Tuning an antibody Fv against an HxlR family regulator

The binder covers a mostly helical surface of a DNA-binding HxlR family transcriptional regulator from Actinomycetes, where charged and polar side chains lie beside nonpolar ones.

Target sequence: MSDYEKVCLIRGDQGRAIRALLDRVADKWSLLVIATLHDTRLRFTDLQRTVPGISQRMLTRTLGHLAEDGLVTRTSYPEVPPRVEYELTPKARTLLPHAIALADWAVQNIDSAASEPRDEDHGVRGTARRDDA

Starting antibody Fv: VH: QVQLVQSGAEVKKPGASVKVSCKAFGYTFTDYNSHWVRQAPGQGLEWVGWIRAYNGITNYAQKFQGRVTMTRDTSISTAYMELSRLRSDDTAVYYCARRDGLFLGLDIWGQGTMVTVSS VL: DIQMTQSPSSVSASVGDRVTIACRASESIYSLVNWYQQRPGKAPQLLIYAGYLLASGVPSRFSGSGSGTDFTLTINSLQPEDFATYYCQQNQRPPPTFGGGTKLEIK

Modelled complex:
Amino acid sequence: MSDYEKVCLIRGDQGRAIRALLDRVADKWSLLVIATLHDTRLRFTDLQRTVPGISQRMLTRTLGHLAEDGLVTRTSYPEVPPRVEYELTPKARTLLPHAIALADWAVQNIDSAASEPRDEDHGVRGTARRDDA
Amino acid sequence: QVQLVQSGAEVKKPGASVKVSCKAFGYTFTDYNSHWVRQAPGQGLEWVGWIRAYNGITNYAQKFQGRVTMTRDTSISTAYMELSRLRSDDTAVYYCARRDGLFLGLDIWGQGTMVTVSS
Amino acid sequence: DIQMTQSPSSVSASVGDRVTIACRASESIYSLVNWYQQRPGKAPQLLIYAGYLLASGVPSRFSGSGSGTDFTLTINSLQPEDFATYYCQQNQRPPPTFGGGTKLEIK
């Protein structure tokens, strides 16, 4: 039995938890929300305005998953209408360097797979196409 | 090309205010935070604060709280930093820089604006 | 706020040398450290982000390493254009803070 197979067998419930976390890191909306909250806590509406293109439904779903995974803290204040704020947890702040490294790898491999000569900045990490907007 | 262009050098007297501009070219200004960093002559870099271009939310270093105001005009892709009640130890080059939203580095810097405070 | 302490404050070296610059955080900050190069009379330029990832266009002779409290920037085989001042910056926990800088001079 390979070492890889032994690891998978030992990590039944842990393996499921790892795969769930990897789904969040691979999810575009989760990464953008985490990066946005890195700077400061935000209300839902400020967060929606900051993450380009995210719908209210998608942001609600994304924040729900992040809260369930212990990556954001949701605080609701009893106002009319209720004021809700979101903040990164300490756990999420230690995850962020790893998410950045994965995003960097992805940009490098997307640029490599393109095989087309690039302007000097097309290979700029994660934002080359944003520069075009 | 992607760049940040700042307003020209300023000479001010103690107690005055200065407003430095930073115009963005070649990228979508509202997708990024603009940071302000200063450097006194012969000294290191000192973070002043940031403004989120999209919605105008700001965060200032405690040292500058109450004296600095950061604003932006999204119609002309320009960030501003205003520093009031100037004193001689505010003499520095003031840089604006774009902060990448995902990788979190200051990846594009303006050329700097020298602000001299002297009586 | 997290203090970043750089050492040495200056170093003299020759073209072709290997130089290591250190940066220490006042508390454990995991790994979000950026490095910047500033040539005389110029704005800083991003070299390294997230501790070890090279910014676009940065030569492979530059490398970063470290985690927790101790971080290093290494320049292998110095070139004439590498004589500059180098700054670390932590961005793990707001507010971001810079080290005091290390001036790299030609011997």
């Amino acid at each position: 039995m390979s070492d890889y197979e032994k690891v998978c067998l030992i990590r039944g419930d842990q393996g499921r938890a790892i795969r769930a976390l990897l789904d969040r890191v691979a999810d575009k909306w989760s990464l953008l929300v985490i990066a946005t909250l890195h700077d400061t806590r935000l209300r839902f509406t400020d967060l929606q305005r900051t993450v380009p293109g995210i719908s209210q439904r998608m942001l609600t779903r994304t924040l729900g998953h992040l809260a369930e995974d212990g990556l954001v803290t949701r605080t609701s204040y009893p106002e009319v209408p209720p004021r809700v704020e979101y903040e990164l947890t300490p756990k999420a702040r230690t995850l962020l360097p790893h998410a950045i490294a994965l995003a960097d790898w992805a940009v490098q491999n997307i640029d490599s797979a393109a095989s087309e000569p690039r302007d000097e900045d097309h290979g700029v990490r994660g934002t080359a196409r944003r520069d075009d907007a | 090309q992607v760049q940040l262009v700042q307003s020209g050098a300023e000479v001010k007297k103690p107690g005055a205010s200065v407003k430095v501009s930073c115009k963005a070219f070649g990228y979508t200004f509202t997708d990024y935070n603009s940071h302000w960093v200063r450097q006194a002559p012969g000294q290191g870099l000192e973070w002043v604060g940031w403004i989120r271009a999209y919605n105008g939310i700001t965060n200032y270093a405690q040292k500058f709280q109450g004296r600095v105001t950061m604003t932006r005009d999204t119609s002309i892709s320009t960030a501003y930093m205003e520093l009031s009640r100037l004193r001689s130890d505010d003499t520095a080059v003031y840089y604006c820089a774009r902060r990448d939203g995902l990788f979190l580095g200051l990846d594009i810097w303006g050329q700097g604006t020298m602000v001299t405070v002297s009586s | 706020d997290i203090q970043m302490t750089q050492s040495p404050s200056s170093v003299s070296a020759s073209v072709g040398d290997r130089v290591t610059i250190a940066c220490r955080a006042s508390e454990s900050i995991y790994s979000l450290v950026n490095w910047y190069q500033q040539r005389p009379g110029k704005a800083p330029q991003l070299l390294i982000y997230a501790g070890y990832l090279l910014a676009s266009g940065v030569p492979s002779r530059f490398s970063g390493s470290g985690s927790g409290t101790d971080f290093t920037l290494t320049i292998n085989s110095l070139q004439p254009e590498d004589f500059a001042t180098y700054y670390c910056q932590q961005n793990q926990r707001p507010p971001p803070t810079f080290g005091g800088g290390t001036k790299l001079e030609i011997k």

The structures and binding effects described here may be plausible, but all are computed and none measured. Numbering is sequential along each chain. Binder residues are marked heavy or light, and unmarked residues belong to the target. Each variant is made from, and compared with, the reference, meaning the best design so far.

Q: What does heavy D31S + light L32F, in CDR-H1 and CDR-L1, do?

A: It is predicted to impair binding severely. Heavy D31 only grazes target R130, while light L32 rests against P97 and I100. The variant has no reliable modelled pose, so contacts cannot show which swap is responsible.

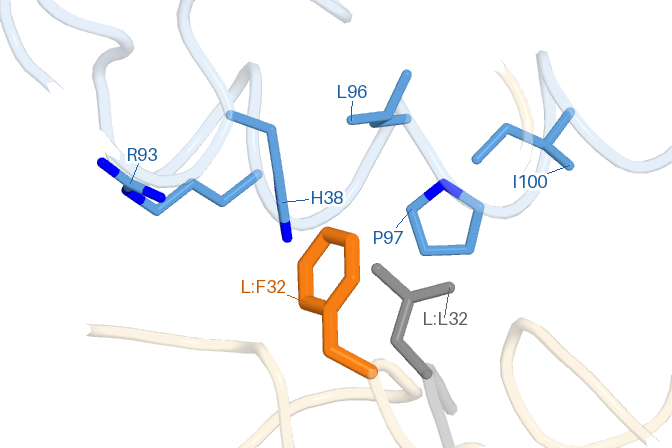
Light L32F, old side chain gray and new orange, with target H38, R93, L96, P97 and I100 in blue. Only one of the repeated predictions is pictured each time, with dashes for its possible hydrogen bonds; the text counts only contacts that most of the models share.

Q: How does heavy N55I, in CDR-H2, fare?

A: It is predicted to improve binding and becomes the reference. The asparagine hydrogen-bonds to target T50, whereas the isoleucine, in a shifted pose, lies against D46 and R49. Even charged side chains have nonpolar stems, which probably suit isoleucine.

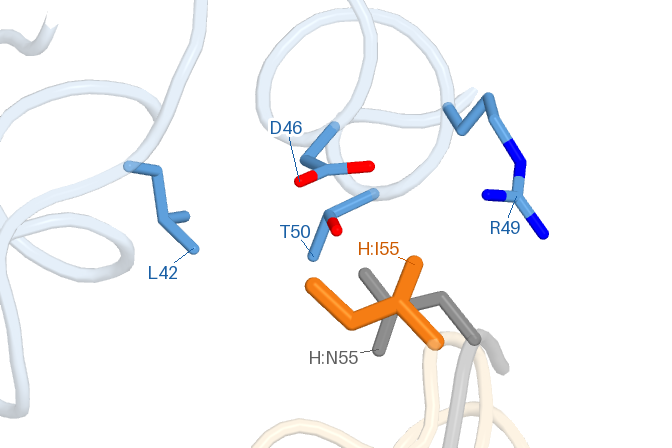
Heavy N55I with target L42, D46, R49 and T50.

Q: What about heavy G101I, in CDR-H3, + light L32Y?

A: Predicted binding is about the same, and the reference stays. Heavy 101 only brushes target A35 either way. The tyrosine extends the light 32 contact from P97 to H38, R93 and L96, and hydrogen-bonds to the R93 backbone. However, the pose moves, and heavy L102 and light Y30 lose contacts, perhaps cancelling the gain.

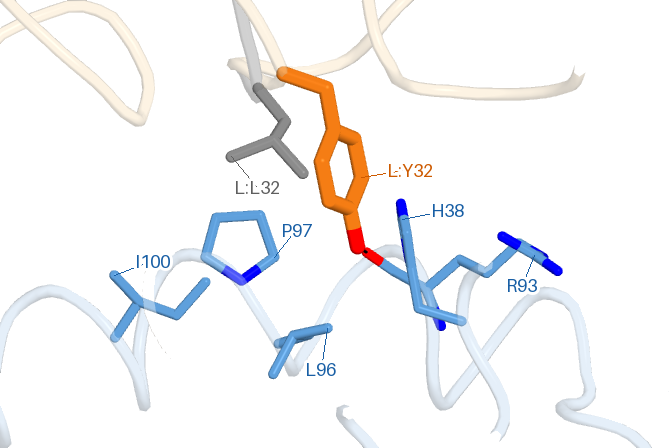
Light L32Y with target H38, R93, L96 and P97.

Q: What follows from heavy R99L, in CDR-H3?

A: Predicted binding hardly changes, and the swap is not kept. The salt bridge to target D39 disappears, as does the light N91 bond to H38, which the leucine scarcely reaches. New light chain packing against I100 and D39 may compensate.

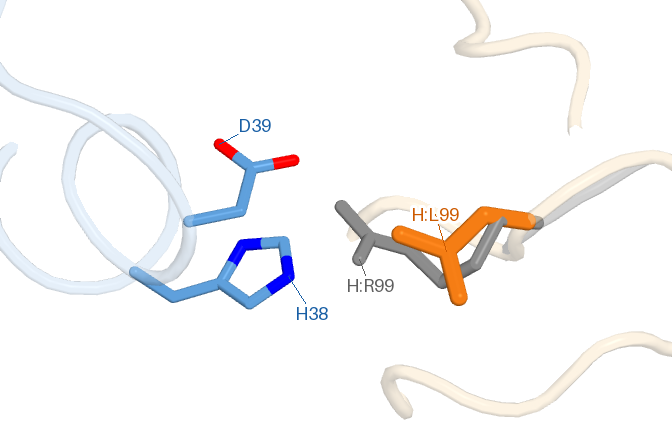
Heavy R99L with target H38 and D39.

Q: How does heavy W50R, in CDR-H2, + light L32W compare?

A: It is a far poorer predicted binder, with no dependable pose. In the reference, heavy W50 covers target D39 and T40, and light L32 meets P97. Removing one broad ring or crowding in another could be costly, but the effects are not separated.

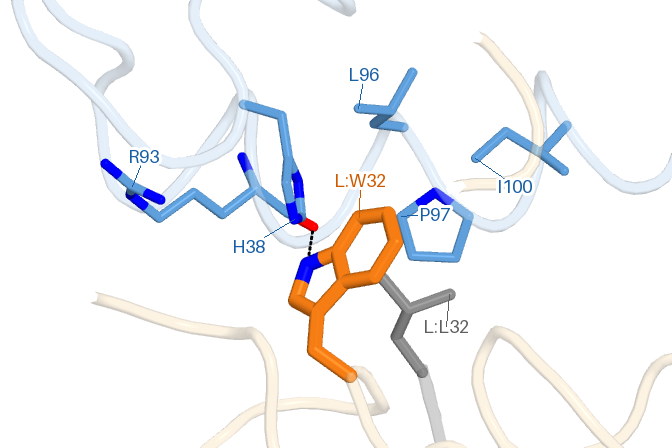
Light L32W with target H38, L96, P97 and I100.

Q: What happens with heavy L104M + light N91S, in CDR-H3 and CDR-L3?

A: The pair is predicted to impair binding. The methionine keeps the leucine's contact with target H38 but loses I100. Light 91 still bonds to H38 through its own backbone. The pose shifts and light Y30 leaves P97 and H98, so the cause is uncertain, though lost I100 packing is plausible.

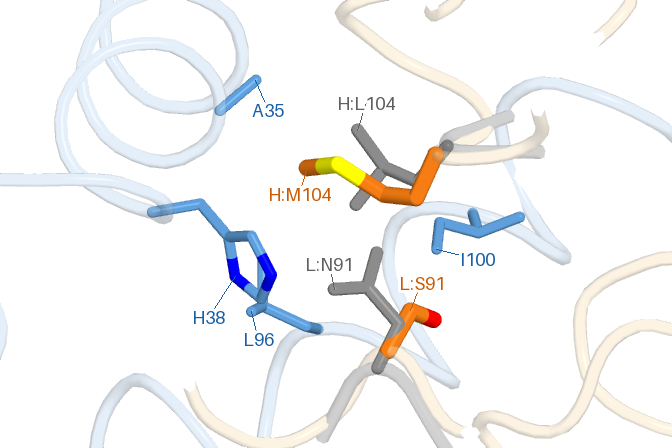
Heavy L104M + light N91S with target A35, H38, L96 and I100.

Q: What is the effect of heavy Y54V + light Y30G, in CDR-H2 and CDR-L1?

A: This is a better predicted binder, and both swaps enter the reference. Heavy Y54 lies against target R49, while valine meets both R49 and T50. The glycine gives up light Y30's packing with T94, P97 and H98 and its hydrogen bond to H98. Valine may fit more snugly, but the contacts do not readily explain a net gain.

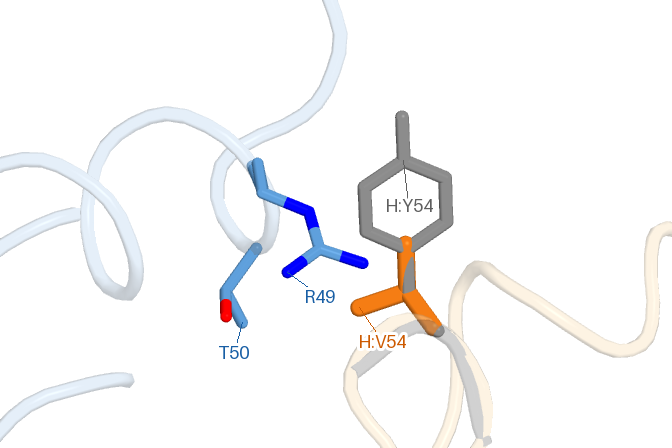
Heavy Y54V with target R49 and T50, the old binder overlaid on the new pose.

Q: How does light S56T, in CDR-L2, fare?

A: Predicted binding is essentially unchanged, so the reference stands. Neither side chain makes lasting contact with the target, which probably leaves the added methyl group nothing to act on.

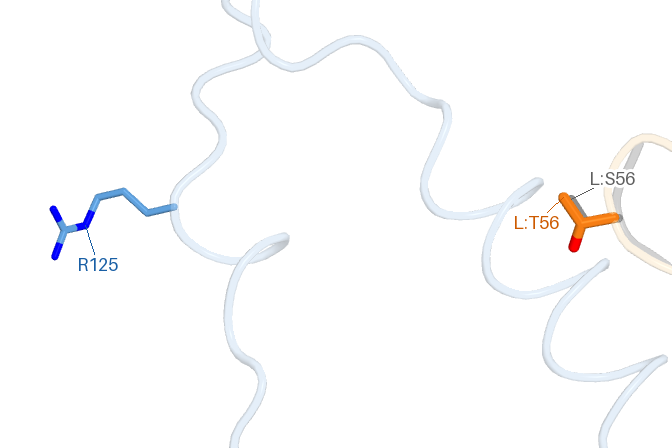
Light S56T with target R125.

Q: What does heavy R98S + heavy R99K, in CDR-H3, do?

A: It is predicted to impair binding. Heavy 98 has no stable target contact before or after, and the lysine fails to keep heavy R99's salt bridge with D39. Since heavy R99L loses that bridge at little cost, an indirect effect, such as heavy R98 supporting the loop, is possible.

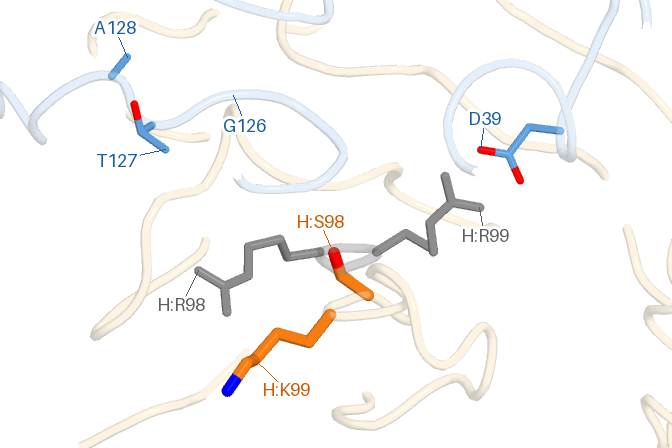
Heavy R98S + heavy R99K with target D39, G126, T127 and A128.

Q: What about heavy D100P + light Q92L, in CDR-H3 and CDR-L3?

A: The result is a poorer predicted binder. Heavy 100 holds no steady contact in either form. Light Q92 hydrogen-bonds to the backbone of target R93, whereas leucine packs against R93 and bonds through its own backbone. The pose moves, and either a proline-stiffened loop or the lost glutamine could be responsible.

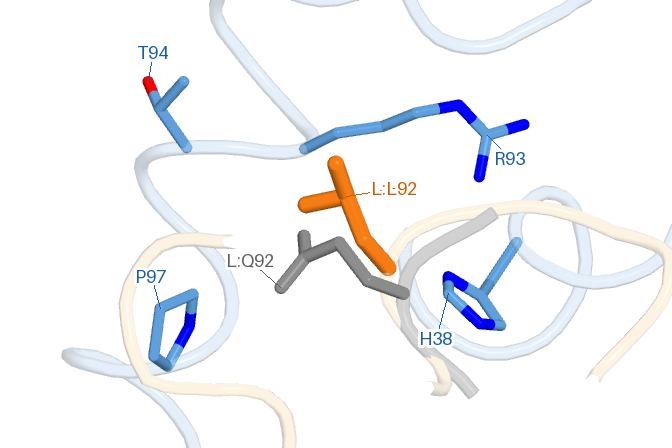
Light Q92L with target H38, R93, T94 and P97.

Q: What follows from heavy L104G?

A: It is predicted to impair binding greatly. The leucine nestles against target H38, L96 and I100, and glycine retains none of this. As the pose shifts, light Y49 and light L53 also lose packing with I100 and A101, respectively. The leucine appears to anchor CDR-H3 on this largely nonpolar patch.

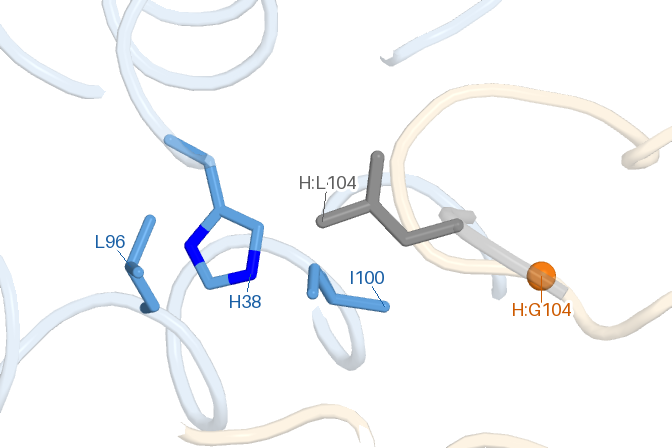
Heavy L104G with target H38, L96 and I100.

Q: How does heavy I55V + light Q92L compare?

A: It is a poorer predicted binder. The shorter valine still meets target D46 and R49 in a shifted pose, and the leucine again replaces glutamine's bond to the R93 backbone with other R93 contacts. Both variants containing light Q92L do worse, which casts suspicion on it without isolating it.

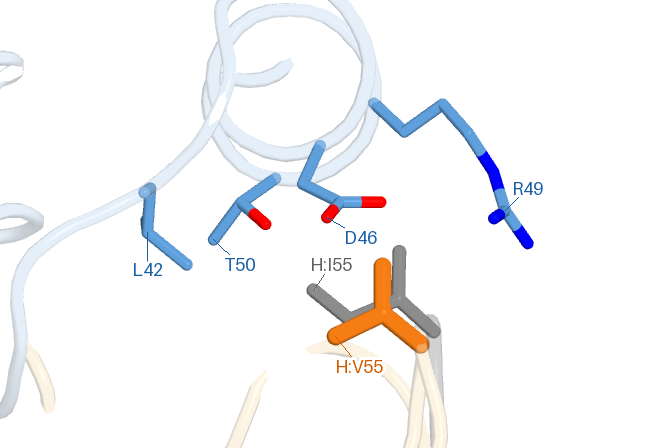
Heavy I55V with target L42, D46, R49 and T50.

Q: What happens with heavy R52H + heavy F103L, in CDR-H2 and CDR-H3?

A: Together they are predicted to impair binding. Histidine stays against target T50 but loses the arginine's salt bridge to D39 and hydrogen bond to the T36 backbone. Leucine keeps the phenylalanine's partners, I100, A103 and D104, so the lost polar bonds seem the likelier cause.

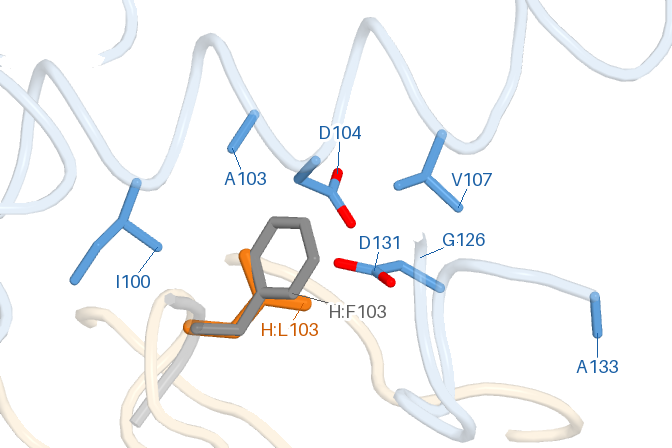
Heavy F103L with target I100, A103, D104 and V107.

Q: What does heavy R52G do?

A: It gives a poorer predicted binder. The arginine's contacts with target T36, D39 and T50 all vanish, the pose shifts, and heavy V54 leaves T50. Arginine's reach and positive charge apparently suit this site as neither glycine nor histidine does.

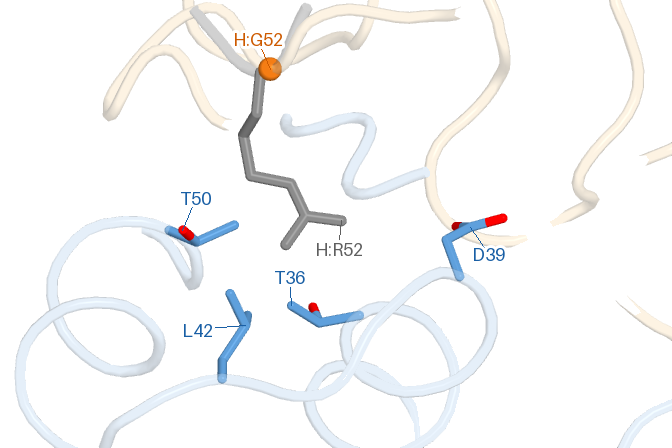
Heavy R52G with target T36, D39, L42 and T50.

Q: How does heavy Y32M, in CDR-H1, + heavy R99Y fare?

A: This pair is predicted to impair binding. Heavy 32 loses only glancing contacts with target T127 and R129. At heavy 99, tyrosine replaces the D39 salt bridge with a hydrogen bond and packing. The pose changes, perhaps to accommodate the ring, but the contacts give no clear explanation.

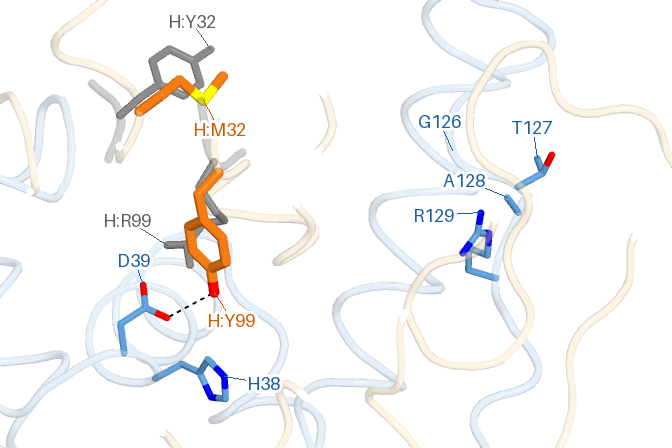
Heavy Y32M + heavy R99Y with target H38, D39, T127 and R129.

Q: What is the effect of heavy G101I + heavy G105K, both in CDR-H3?

A: They are predicted to improve binding and join the reference. The isoleucine settles against target A35, which glycine only skims, while heavy 105 has no lasting contact either way. Light L32 gains I100 and light P94 gains D39, though some other packing is lost. Covering A35 or stiffening the loop may help, but heavy G101I brings no net gain alongside light L32Y, so neither swap earns sole credit.

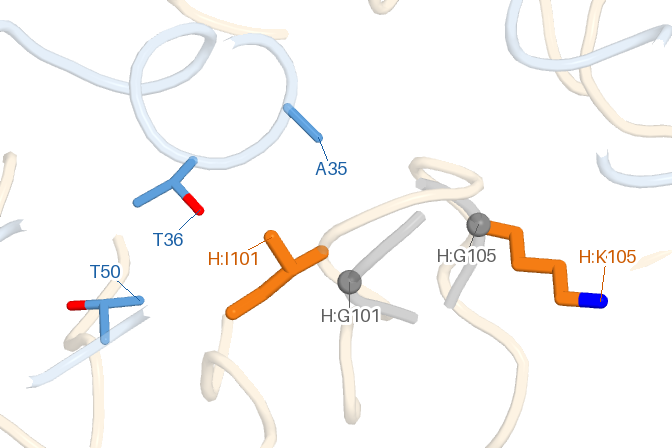
Heavy G101I + heavy G105K with target A35, T36 and T50.

Q: What about heavy N33W, in CDR-H1, + light L32Y?

A: It is a much poorer predicted binder. Heavy N33's hydrogen bond to target D39 is lost, and in the shifted pose heavy R52 loses its bonds to D39 and T36. The tyrosine keeps P97 and I100 but not L96. Because an earlier variant tolerates light L32Y, the bulky tryptophan is the likelier cause.

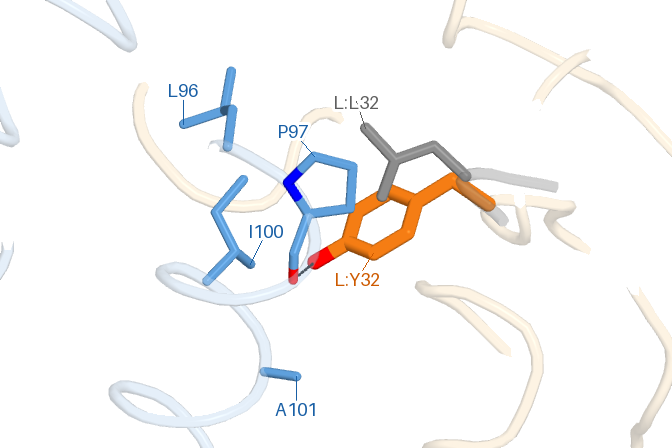
Light L32Y with target L96, P97, I100 and A101.

The best design overall carries heavy Y54V + N55I + G101I + G105K and light Y30G. It is a far better predicted binder than the start, although its interface is modelled with only moderate confidence.

Final sequence: VH: QVQLVQSGAEVKKPGASVKVSCKAFGYTFTDYNSHWVRQAPGQGLEWVGWIRAVIGITNYAQKFQGRVTMTRDTSISTAYMELSRLRSDDTAVYYCARRDILFLKLDIWGQGTMVTVSS VL: DIQMTQSPSSVSASVGDRVTIACRASESIGSLVNWYQQRPGKAPQLLIYAGYLLASGVPSRFSGSGSGTDFTLTINSLQPEDFATYYCQQNQRPPPTFGGGTKLEIK

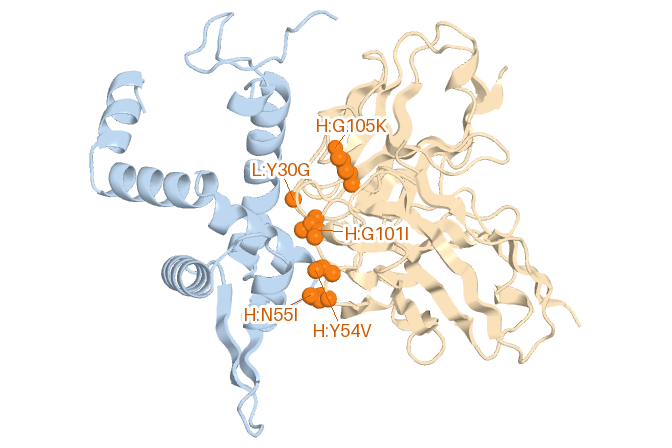
The final complex, with the target pale blue, the binder pale orange and side chains that differ from the start as orange spheres.

The predictions favor a binder that combines polar bonds around target D39 with nonpolar packing on the neighboring helices. At D39, that means a small hydrogen-bonding side chain at heavy 33, arginine at heavy 52 and probably tryptophan at heavy 50, while the heavy R99 salt bridge appears replaceable. The patch spanning H38 and L96 to A103 calls for hydrophobic side chains, most clearly leucine at heavy 104, accompanied by heavy F103 and light L32. Glutamine seems preferable to leucine at light 92, beside R93.

Near target D46, R49 and T50, the predictions favor branched nonpolar side chains: isoleucine at heavy 55 and, less certainly, valine at heavy 54. That valine with light G30, and heavy I101 against A35 with heavy K105, are supported only as pairs. The changes to avoid are stripping the side chain from heavy 52 or heavy 104 and, on evidence from paired swaps, adding bulk at heavy 33 or placing phenylalanine or tryptophan at light 32.